# Mutational analysis of a helical minibinder against Paenibacillus HemX

The helical site considered here on the HemX protein of Paenibacillus poses a problem of mixed chemistry. Leucine, valine and methionine side chains lie close to lysines, carboxylates and amides, so a binder has to cover nonpolar surface while leaving the neighbouring polar groups with water or another partner. The starting design, a minibinder of 64 residues, meets this surface with two helices.

Target sequence: MNTPLDPAVSQQPLVRTSKPSTVTEKQVKSKGKVRGRTYLFLFMAWSLLITGGLYGAKLYTDYMRQQITAQIAQQTEQQLLVVQQDYQKQLGQLKESVSGDLNKMQTKIDSLNELLAFTKDSANSKTDNSNQLYTQLAEVKKKLDELKKNLDTLQ

Starting binder sequence: LRHLVRALEEQHKENQAAIEKRAREVREEGPNAPPPEVPMVEELRELNMIMFRVIMKLKKILAG

Folding the sequences together gives this model.
């Protein structure tokens, strides 16, 4: 059982370290010199990492801000175009519906004028009442013509 | 356009009053004015209904 001597051969690690407890002391001595150099190295490494991190974050943020701004501008323009086209379509449909109704009103006014003329001939004693209706039809006709003109100029 | 909508609303109101007046007169005339007077009141009512539809459509245009 002379096993303790075997470590001397596989020693290379242990002898380096165990002699070594003193080697730890060597490192303490070297630590005096190496401390100055180690502090400089760590300080340089941390400064570089902090500077590179901040600079990299700044570049990344600037790049993302440019991309986001371009995308938002493009999306906003597309949304405005879609809304504007839909609004113009709805407005055009509503204008056509109003124009159709105005044409129906015109036809009714023409029929009413014929009926009024016929009634006026038949009932002379009621001239004031027929004239009142005829005046109101003329006013409706006038407003309808104004509306037709304004409807044409809306777009 | 708001001027026209207000003017049309006033005209609609006046037309409604005139229609009611004429409808009473036709009822009082009875046998003496049978065919043209009844169709005329109906045509006036239809005109006023179409005018009301136009007013409502124009209000939609103004709201949008």
């Amino acid at each position: 059982m002379n096993t303790p001597l075997d470590p001397a051969v596989s020693q290379q690690p242990l002898v380096r370290t165990s002699k070594p407890s003193t080697v730890t002391e060597k490192q303490v001595k070297s630590k005096g010199k190496v401390r100055g150099r180690t502090y400089l190295f760590l300080f340089m490494a941390w400064s570089l990492l902090i500077t590179g991190g901040l600079y990299g974050a700044k570049l990344y943020t600037d790049y993302m801000r440019q991309q986001i701004t371009a995308q938002i501008a493009q999306q906003t323009e597309q949304q405005l175009l879609v809304v504007q086209q839909d609004y113009q379509k709805q407005l055009g449909q509503l204008k056509e519906s109003v124009s159709g109704d105005l044409n129906k009103m015109q036809t009714k006014i023409d029929s009413l004028n014929e009926l009024l003329a016929f009634t006026k001939d038949s009932a002379n004693s009621k001239t004031d009442n027929s004239n009142q209706l005829y005046t109101q039809l003329a006013e409706v006709k006038k407003k309808l013509d104004e509306l037709k003109k304004n409807l044409d100029t809306l777009q | 356009l708001r001027h026209l909508v207000r003017a049309l609303e006033e005209q609609h109101k006046e037309n409604q009053a005139a229609i009611e007046k004429r409808a009473r007169e036709v009822r009082e005339e009875g046998p003496n004015a049978p065919p043209p007077e009844v169709p005329m009141v109906e045509e006036l009512r239809e005109l006023n209904m179409i005018m009301f539809r136009v007013i409502m459509k124009l209000k939609k245009i103004l709201a949008g």

All structures and binding changes described here are computed, reflecting how a structure prediction model rates each variant's interface, and none is measured. Each variant is made from, and compared with, the best design up to that point, called the parent.

## p.Lys21Gln and p.Ile61Met

Binder Lys21, in the first helix, grazes target Asn129 and Gln132, while Ile61, in the second, rests against target Leu91 and Leu94. Replacing them with glutamine and methionine is predicted to be neutral, and the parent is retained. Both new residues keep the same partners, and binder Ile50 gains contact with target Lys108. Methionine apparently serves much like isoleucine against the two leucines.

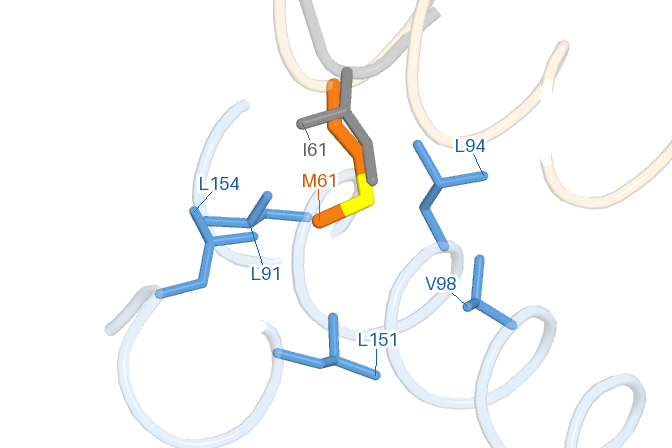
The p.Ile61Met site with target Leu91, Leu94 and Val98, showing the old side chain in gray, the new one in orange and target residues in blue. The close-ups each come from a single predicted structure, whose polar contacts are dashed; the text follows the consensus of the predictions, so the two can differ.

## p.Glu46Tyr

Binder Glu46, in the second helix, lies against target Lys108 and forms a salt bridge with it. With tyrosine here, the variant is predicted to bind more weakly and is set aside. It cannot be placed reliably on the target, so its contacts are unknown. Loss of the charge, the bulk of the ring, or both could be responsible.

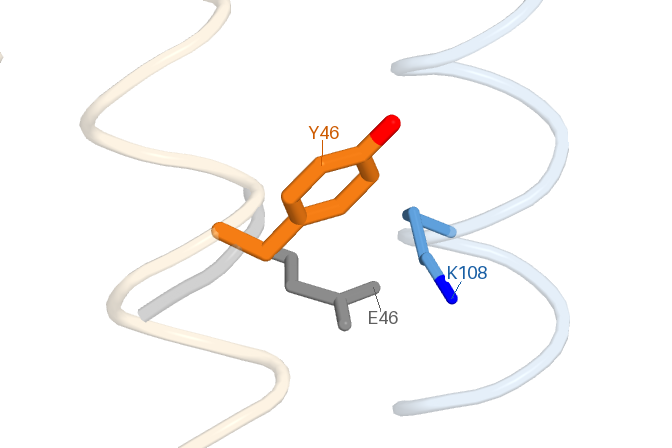
The p.Glu46Tyr mutation beside target Lys108.

## p.Glu29Met and p.Glu46Asn

These mutations replace two binder glutamates that form salt bridges, Glu29 with target Lys126 and Glu46 with target Lys108. Predicted binding is essentially unchanged, and the parent stays. Met29 finds no consistent partner, whereas Asn46 still lies against Lys108, now joined by binder Ile50. Neither salt bridge appears essential, which suggests that the difficulty with tyrosine lies more in its size or shape than in its lack of charge.

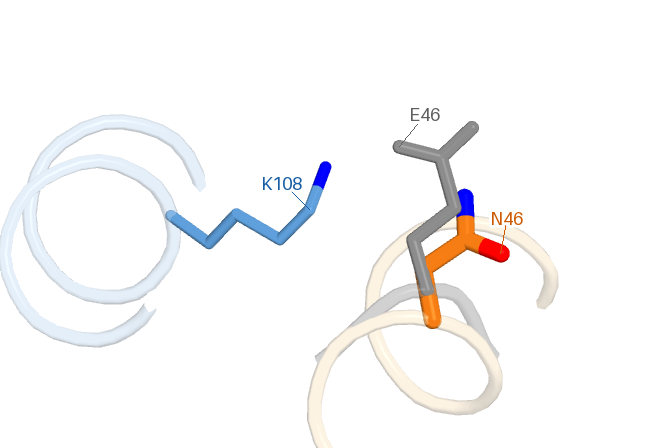
The p.Glu46Asn mutation beside target Lys108.

## p.Ala18Met

Binder Ala18, in the first helix, scarcely reaches target Leu133 and Gln136. Mutation to methionine is predicted to strengthen binding, and this variant becomes the parent. Met18 packs against target Gln132, Leu133 and Gln136. Its long, flexible side chain probably fills space that a methyl group leaves empty, covering the leucine and the aliphatic portions of both glutamines.

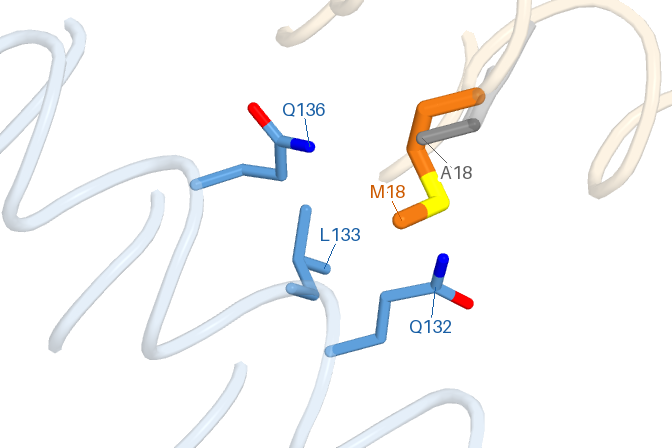
The p.Ala18Met site with target Gln132, Leu133 and Gln136.

## p.Leu8Met

Earlier in the same helix, binder Leu8 leans on target Lys143. Exchanging it for methionine is predicted to make little difference, so leucine is kept. Met8 retains the lysine contact and also reaches target Leu147, showing that an additional contact need not bring a predicted gain.

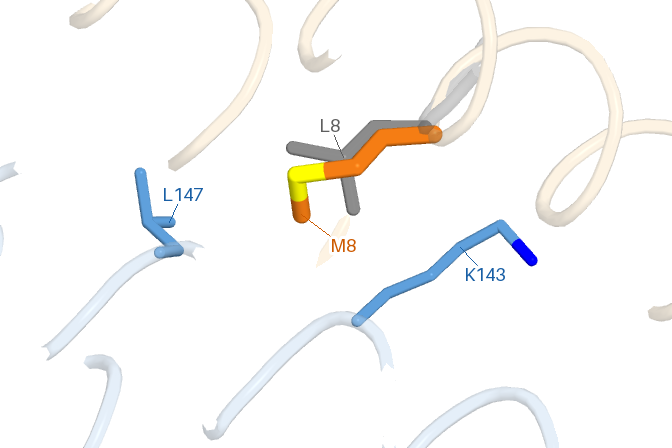
The p.Leu8Met site with target Lys143 and Leu147.

## p.Glu43Val and p.Met51Thr

In the second helix, binder Glu43 forms a salt bridge with target Lys108 and touches Leu112, while binder Met51 contacts target Met105 and Val140. Introducing valine and threonine gives a predicted loss, and neither is kept. Val43 lies against Lys108 and Leu112 without the charge pairing, and Thr51 only brushes Met105, although binder Arg22 gains contact with target Leu133. Threonine is plausibly too short and polar to replace methionine, but this variant cannot separate the two mutations.

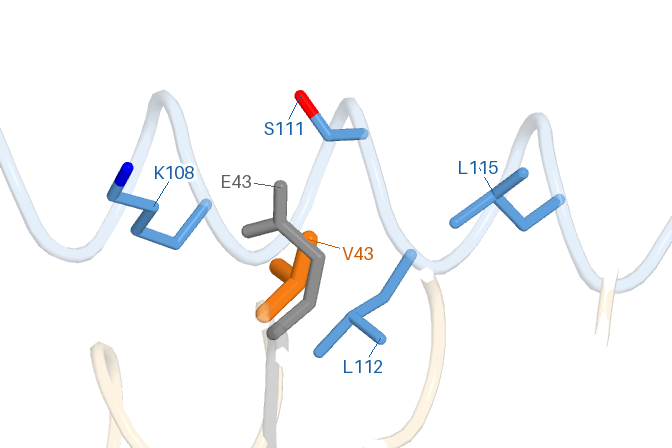
The p.Glu43Val site with target Lys108, Ser111, Leu112 and Leu115.

## p.Pro36Val

Binder Pro36, near the start of the second helix, makes only marginal contact with target Thr119 in the parent. Valine is predicted to be beneficial and is carried forward alongside Met18. It lightly touches target Leu115, Phe118 and Thr119, and binder Arg22 gains packing against target Leu133. A branched nonpolar side chain may suit this patch, or removing proline may let the backbone settle differently; such light contacts do not decide the matter.

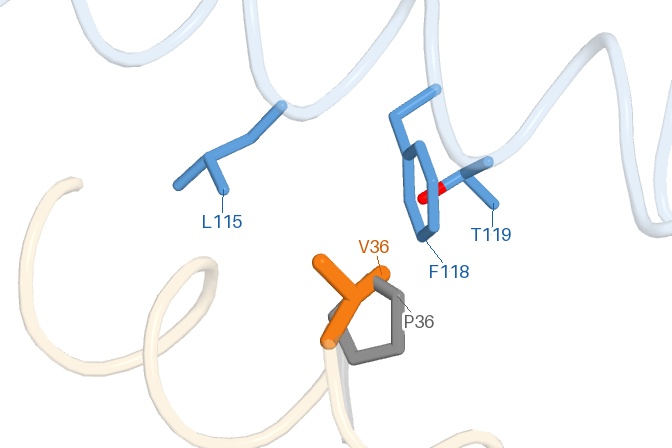
The p.Pro36Val site with target Leu115, Phe118 and Thr119.

## p.Glu14Lys and p.Val36Pro

This variant reverses the charge of binder Glu14, which grazes target Gln136, and restores proline in place of Val36, which skims target Leu115, Phe118 and Thr119. The pair is predicted to weaken binding, and the parent stands. Lys14 lightly touches target Gln136 and Glu139, while Pro36 rests on Phe118 alone. Given the preceding variant, the return of proline is a likely cause, though the lysine may contribute.

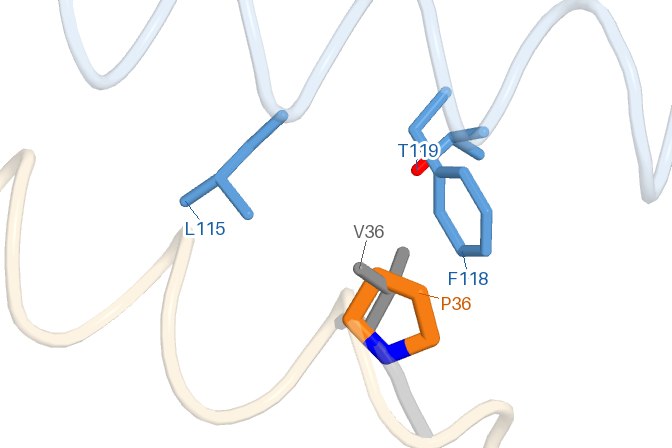
The p.Val36Pro site with target Leu115, Phe118 and Thr119.

## p.Val54Trp

Binder Val54, in the second helix, sits against target Asp101 and Leu102. The tryptophan variant is predicted to bind far more weakly and is discarded. No dependable arrangement of the complex emerges. The likely reason is steric, since a space suited to valine may be unable to accept an indole ring without forcing the helices apart.

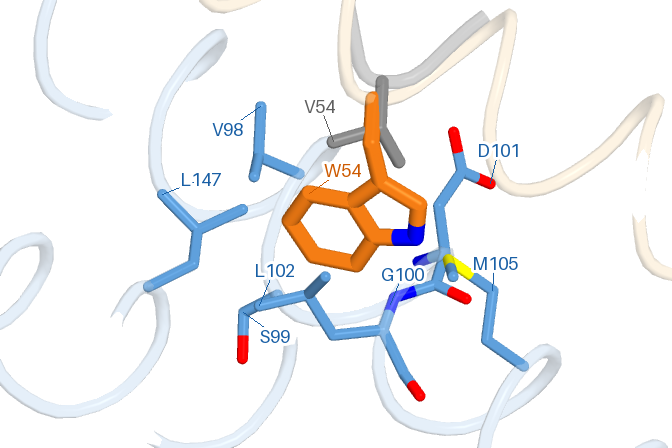
The p.Val54Trp variant laid onto the parent's pose, with target residues including Val98, Asp101, Leu102 and Met105.

## p.Gln11Arg and p.Ile50Asp

Binder Gln11 hydrogen bonds to target Gln136 and Lys143 and packs against Val140 and Lys143. On the other helix, binder Ile50 covers target Asp101, Lys104 and Met105. Substituting arginine and aspartate produces a large predicted loss, leaving the parent in place. The modelled complex is too uncertain to assign contacts. Arginine would bring positive charge near Lys143, and aspartate would replace nonpolar packing with negative charge near Asp101, so either could be responsible.

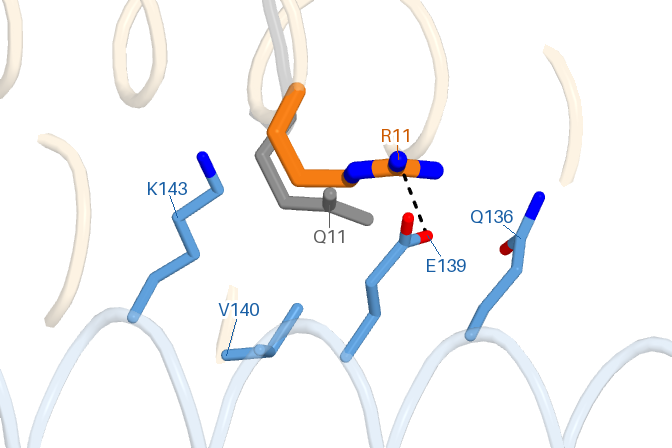
The p.Gln11Arg site with target Gln136, Glu139, Val140 and Lys143.

## p.Arg22Val

Binder Arg22, in the first helix, hydrogen bonds to the backbone of target Asn129 and lies against that residue and Leu133. Shortening it to valine is predicted to be neutral, and arginine remains. Val22 only grazes Leu133, while binder Lys21 gains a hydrogen bond to target Gln132. Either this bond compensates or the arginine contacts contribute little overall.

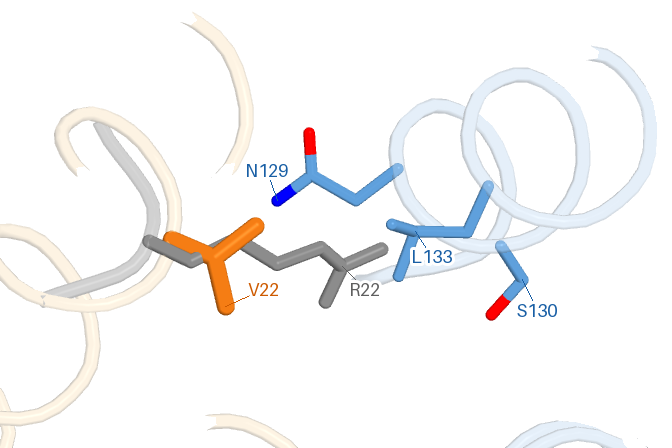
The p.Arg22Val site with target Asn129, Ser130 and Leu133.

## p.Leu4Tyr and p.Leu58Tyr

Binder Leu4 and Leu58 converge from different helices on target Leu147, with Leu4 also touching target Glu146. Changing both to tyrosine is predicted to be strongly deleterious, and the variant is dropped. Tyr4 keeps only slight contact with its partners. Tyr58 still meets Leu147 and hydrogen bonds to target Asn150, and binder Lys21 bonds to target Gln132. Two aromatic rings may fit this end poorly despite the added bonds, but neither can be blamed individually.

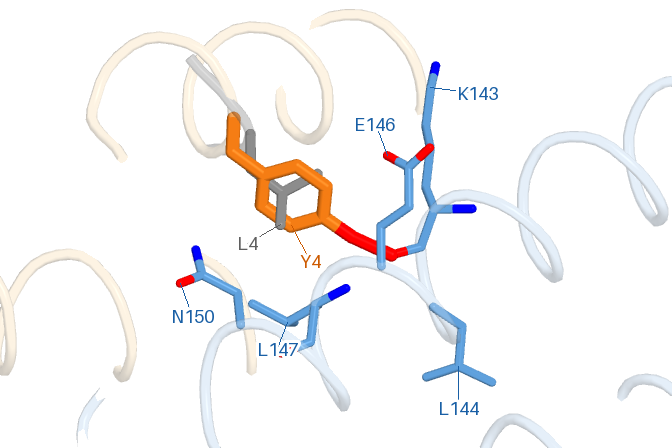
The p.Leu4Tyr site with target Lys143, Glu146, Leu147 and Asn150.

## p.Glu43Ile and p.Met51Gln

Here isoleucine replaces binder Glu43, the partner of target Lys108 and Leu112, and glutamine replaces binder Met51, which spans target Met105 and Val140. The variant is predicted to bind much more weakly and is not retained. Its position on the target is unresolved. Glutamine is close to methionine in length, so one possible cost is the burial of a polar amide between nonpolar residues; another is the missing salt bridge.

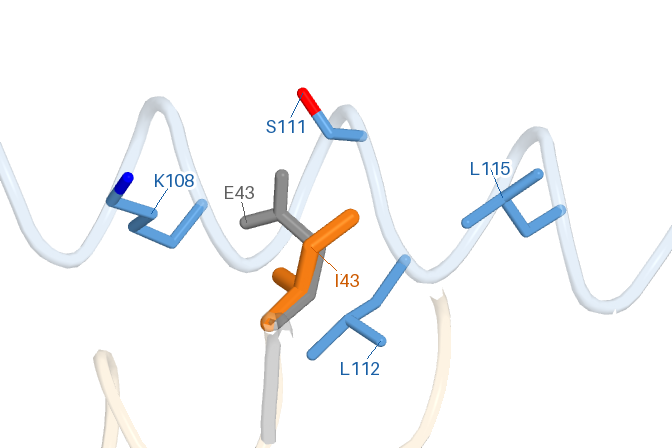
The p.Glu43Ile site with target Lys108, Ser111, Leu112 and Leu115.

## p.Leu4Gln and p.Glu43Ile

The same replacement of binder Glu43 is now paired with glutamine in place of Leu4, which contacts target Glu146 and Leu147. No appreciable change in binding is predicted, and the parent is kept. Gln4 touches and hydrogen bonds to target Asn150, Ile43 packs against target Lys108 and Leu112, and binder Ile50 also reaches Lys108. Unless Gln4 masks a penalty, isoleucine is tolerated, pointing to Met51 replacement as the likelier cause of both earlier losses involving it.

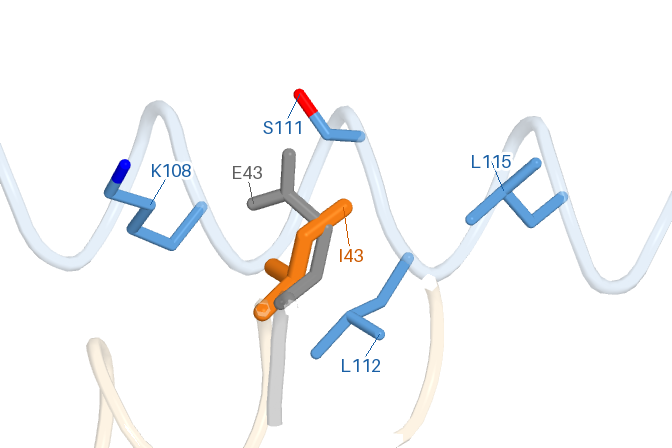
The p.Glu43Ile mutation among target Lys108, Ser111, Leu112 and Leu115.

## p.Glu14Asp and p.Arg53Leu

Binder Glu14 lies just within reach of target Gln136, while binder Arg53 forms a salt bridge with target Asp101 but also sits near the positive Lys104. Aspartate and leucine are together predicted to be neutral and are not adopted. Asp14 still grazes Gln136, and Leu53 scarcely meets Asp101. Removing arginine sacrifices an attraction and relieves a repulsion, which may roughly cancel.

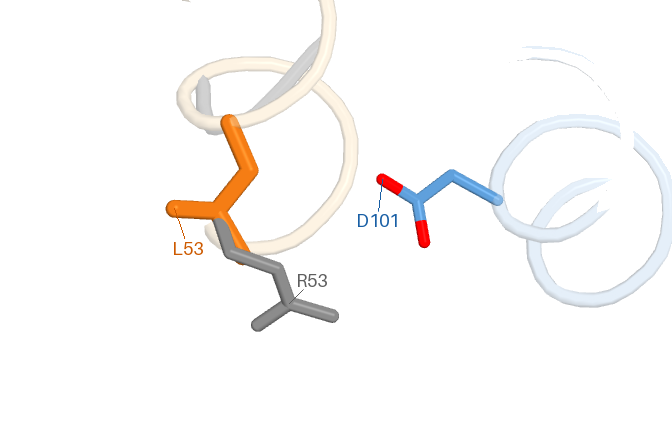
The p.Arg53Leu mutation beside target Asp101.

## p.Leu4Asn and p.Pro39Ala

Binder Leu4 rests on target Glu146 and Leu147, and binder Pro39, early in the second helix, brushes target Leu115. With asparagine and alanine, the variant is predicted to bind more tightly and becomes the parent. Asn4 keeps the Leu147 contact and hydrogen bonds to target Asn150, while Ala39 packs against Leu115.

Elsewhere, binder Glu14 gains a backbone hydrogen bond with target Gln136, binder Lys21 bonds to target Gln132, and binder Met40 shifts from target Leu133 to Leu112. Binder Leu8 and Met18 lose packing against target Lys143 and Leu133, respectively. Both the amide pairing and alanine's preference for helices could help, but their contributions are not separated.

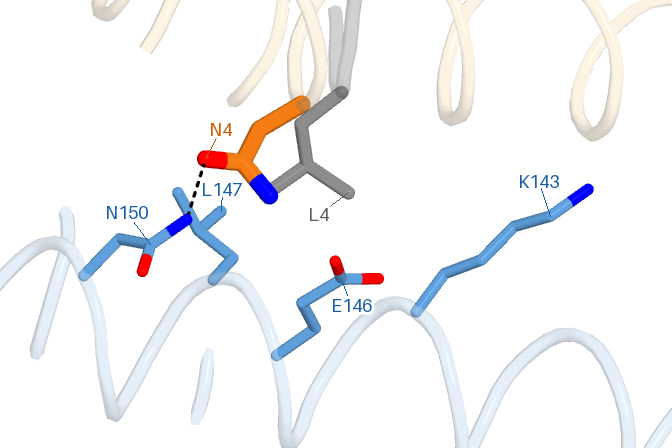
The p.Leu4Asn site with target Lys143, Glu146, Leu147 and Asn150.

## p.Arg22Met and p.Ile61Ala

Methionine replaces binder Arg22, which engages target Asn129 and Leu133, and alanine replaces binder Ile61, which covers target Leu91 and Leu94. The result is a predicted gain, and both mutations are retained. Met22 packs against Leu133, and Ala61 keeps only Leu94.

Binder Met18 adds contacts with target Asn129 and Leu133, and binder Glu43 with target Lys108. Meanwhile, binder Lys57 and Lys60 leave target Leu94, and binder Leu58 leaves target Val98. Closer nonpolar packing around Leu133 may outweigh those losses, although neither mutation is tested alone.

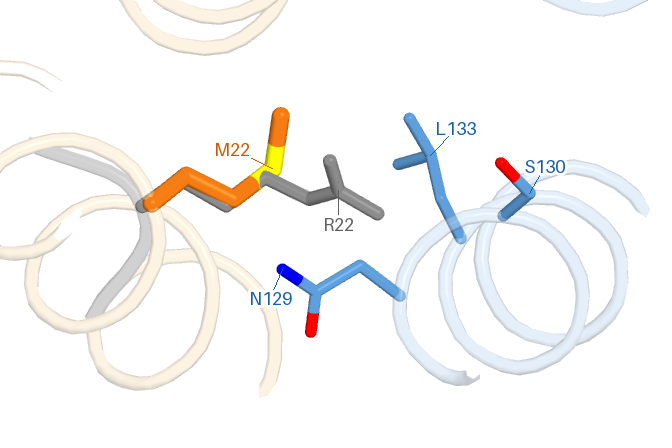
The p.Arg22Met site with target Asn129, Ser130 and Leu133.

## The combined mutations

The last variant is the best of the series and is predicted to bind far more tightly than the starting design, with a confidently modelled interface. It carries p.Leu4Asn, p.Ala18Met, p.Arg22Met, p.Pro36Val, p.Pro39Ala and p.Ile61Ala.

Final binder sequence: LRHNVRALEEQHKENQAMIEKMAREVREEGPNAPPVEVAMVEELRELNMIMFRVIMKLKKALAG

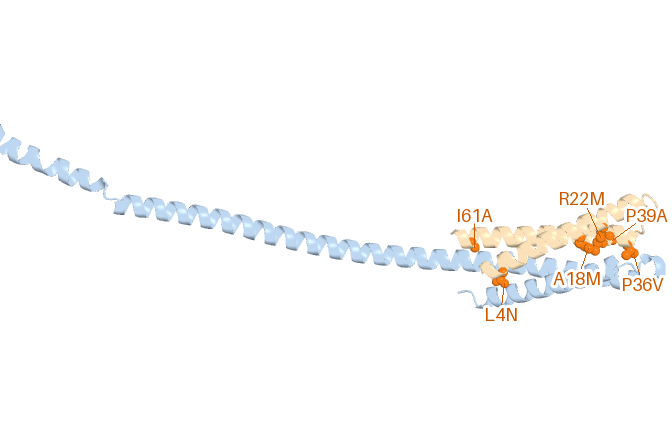
The whole final complex, with the target in pale blue, the binder in pale orange and side chains that differ from the start as orange spheres.

The predictions favor a closely fitted nonpolar core. On the binder's first helix, Met18 and Met22 cover target Leu133. On the second, Val36, Ala39, Met40, Leu44 and Leu47 follow the target surface from Thr119 to Met105, and binder Ile50, Met51, Val54 and Leu58 continue over target Met105, Val140, Leu102 and Leu147. Methionine at 18 and valine at 36 are supported by single mutations, whereas Asn4, Met22, Ala39 and Ala61 are favored only as members of pairs. The roles of Met40, Leu44 and Leu47 rest on modelled contacts alone.

Around this core, the favored design places amides near polar partners, with binder Asn4 at target Asn150 and binder Gln11 at target Lys143. The salt bridges from binder positions 29, 43, 46 and 53 appear replaceable. The predictions argue against large aromatic residues at 46 and especially 54 and, on the evidence of paired mutations, against polar residues at 51, tyrosines at both 4 and 58, and charges at 11 and 50 that match those of their target neighbours.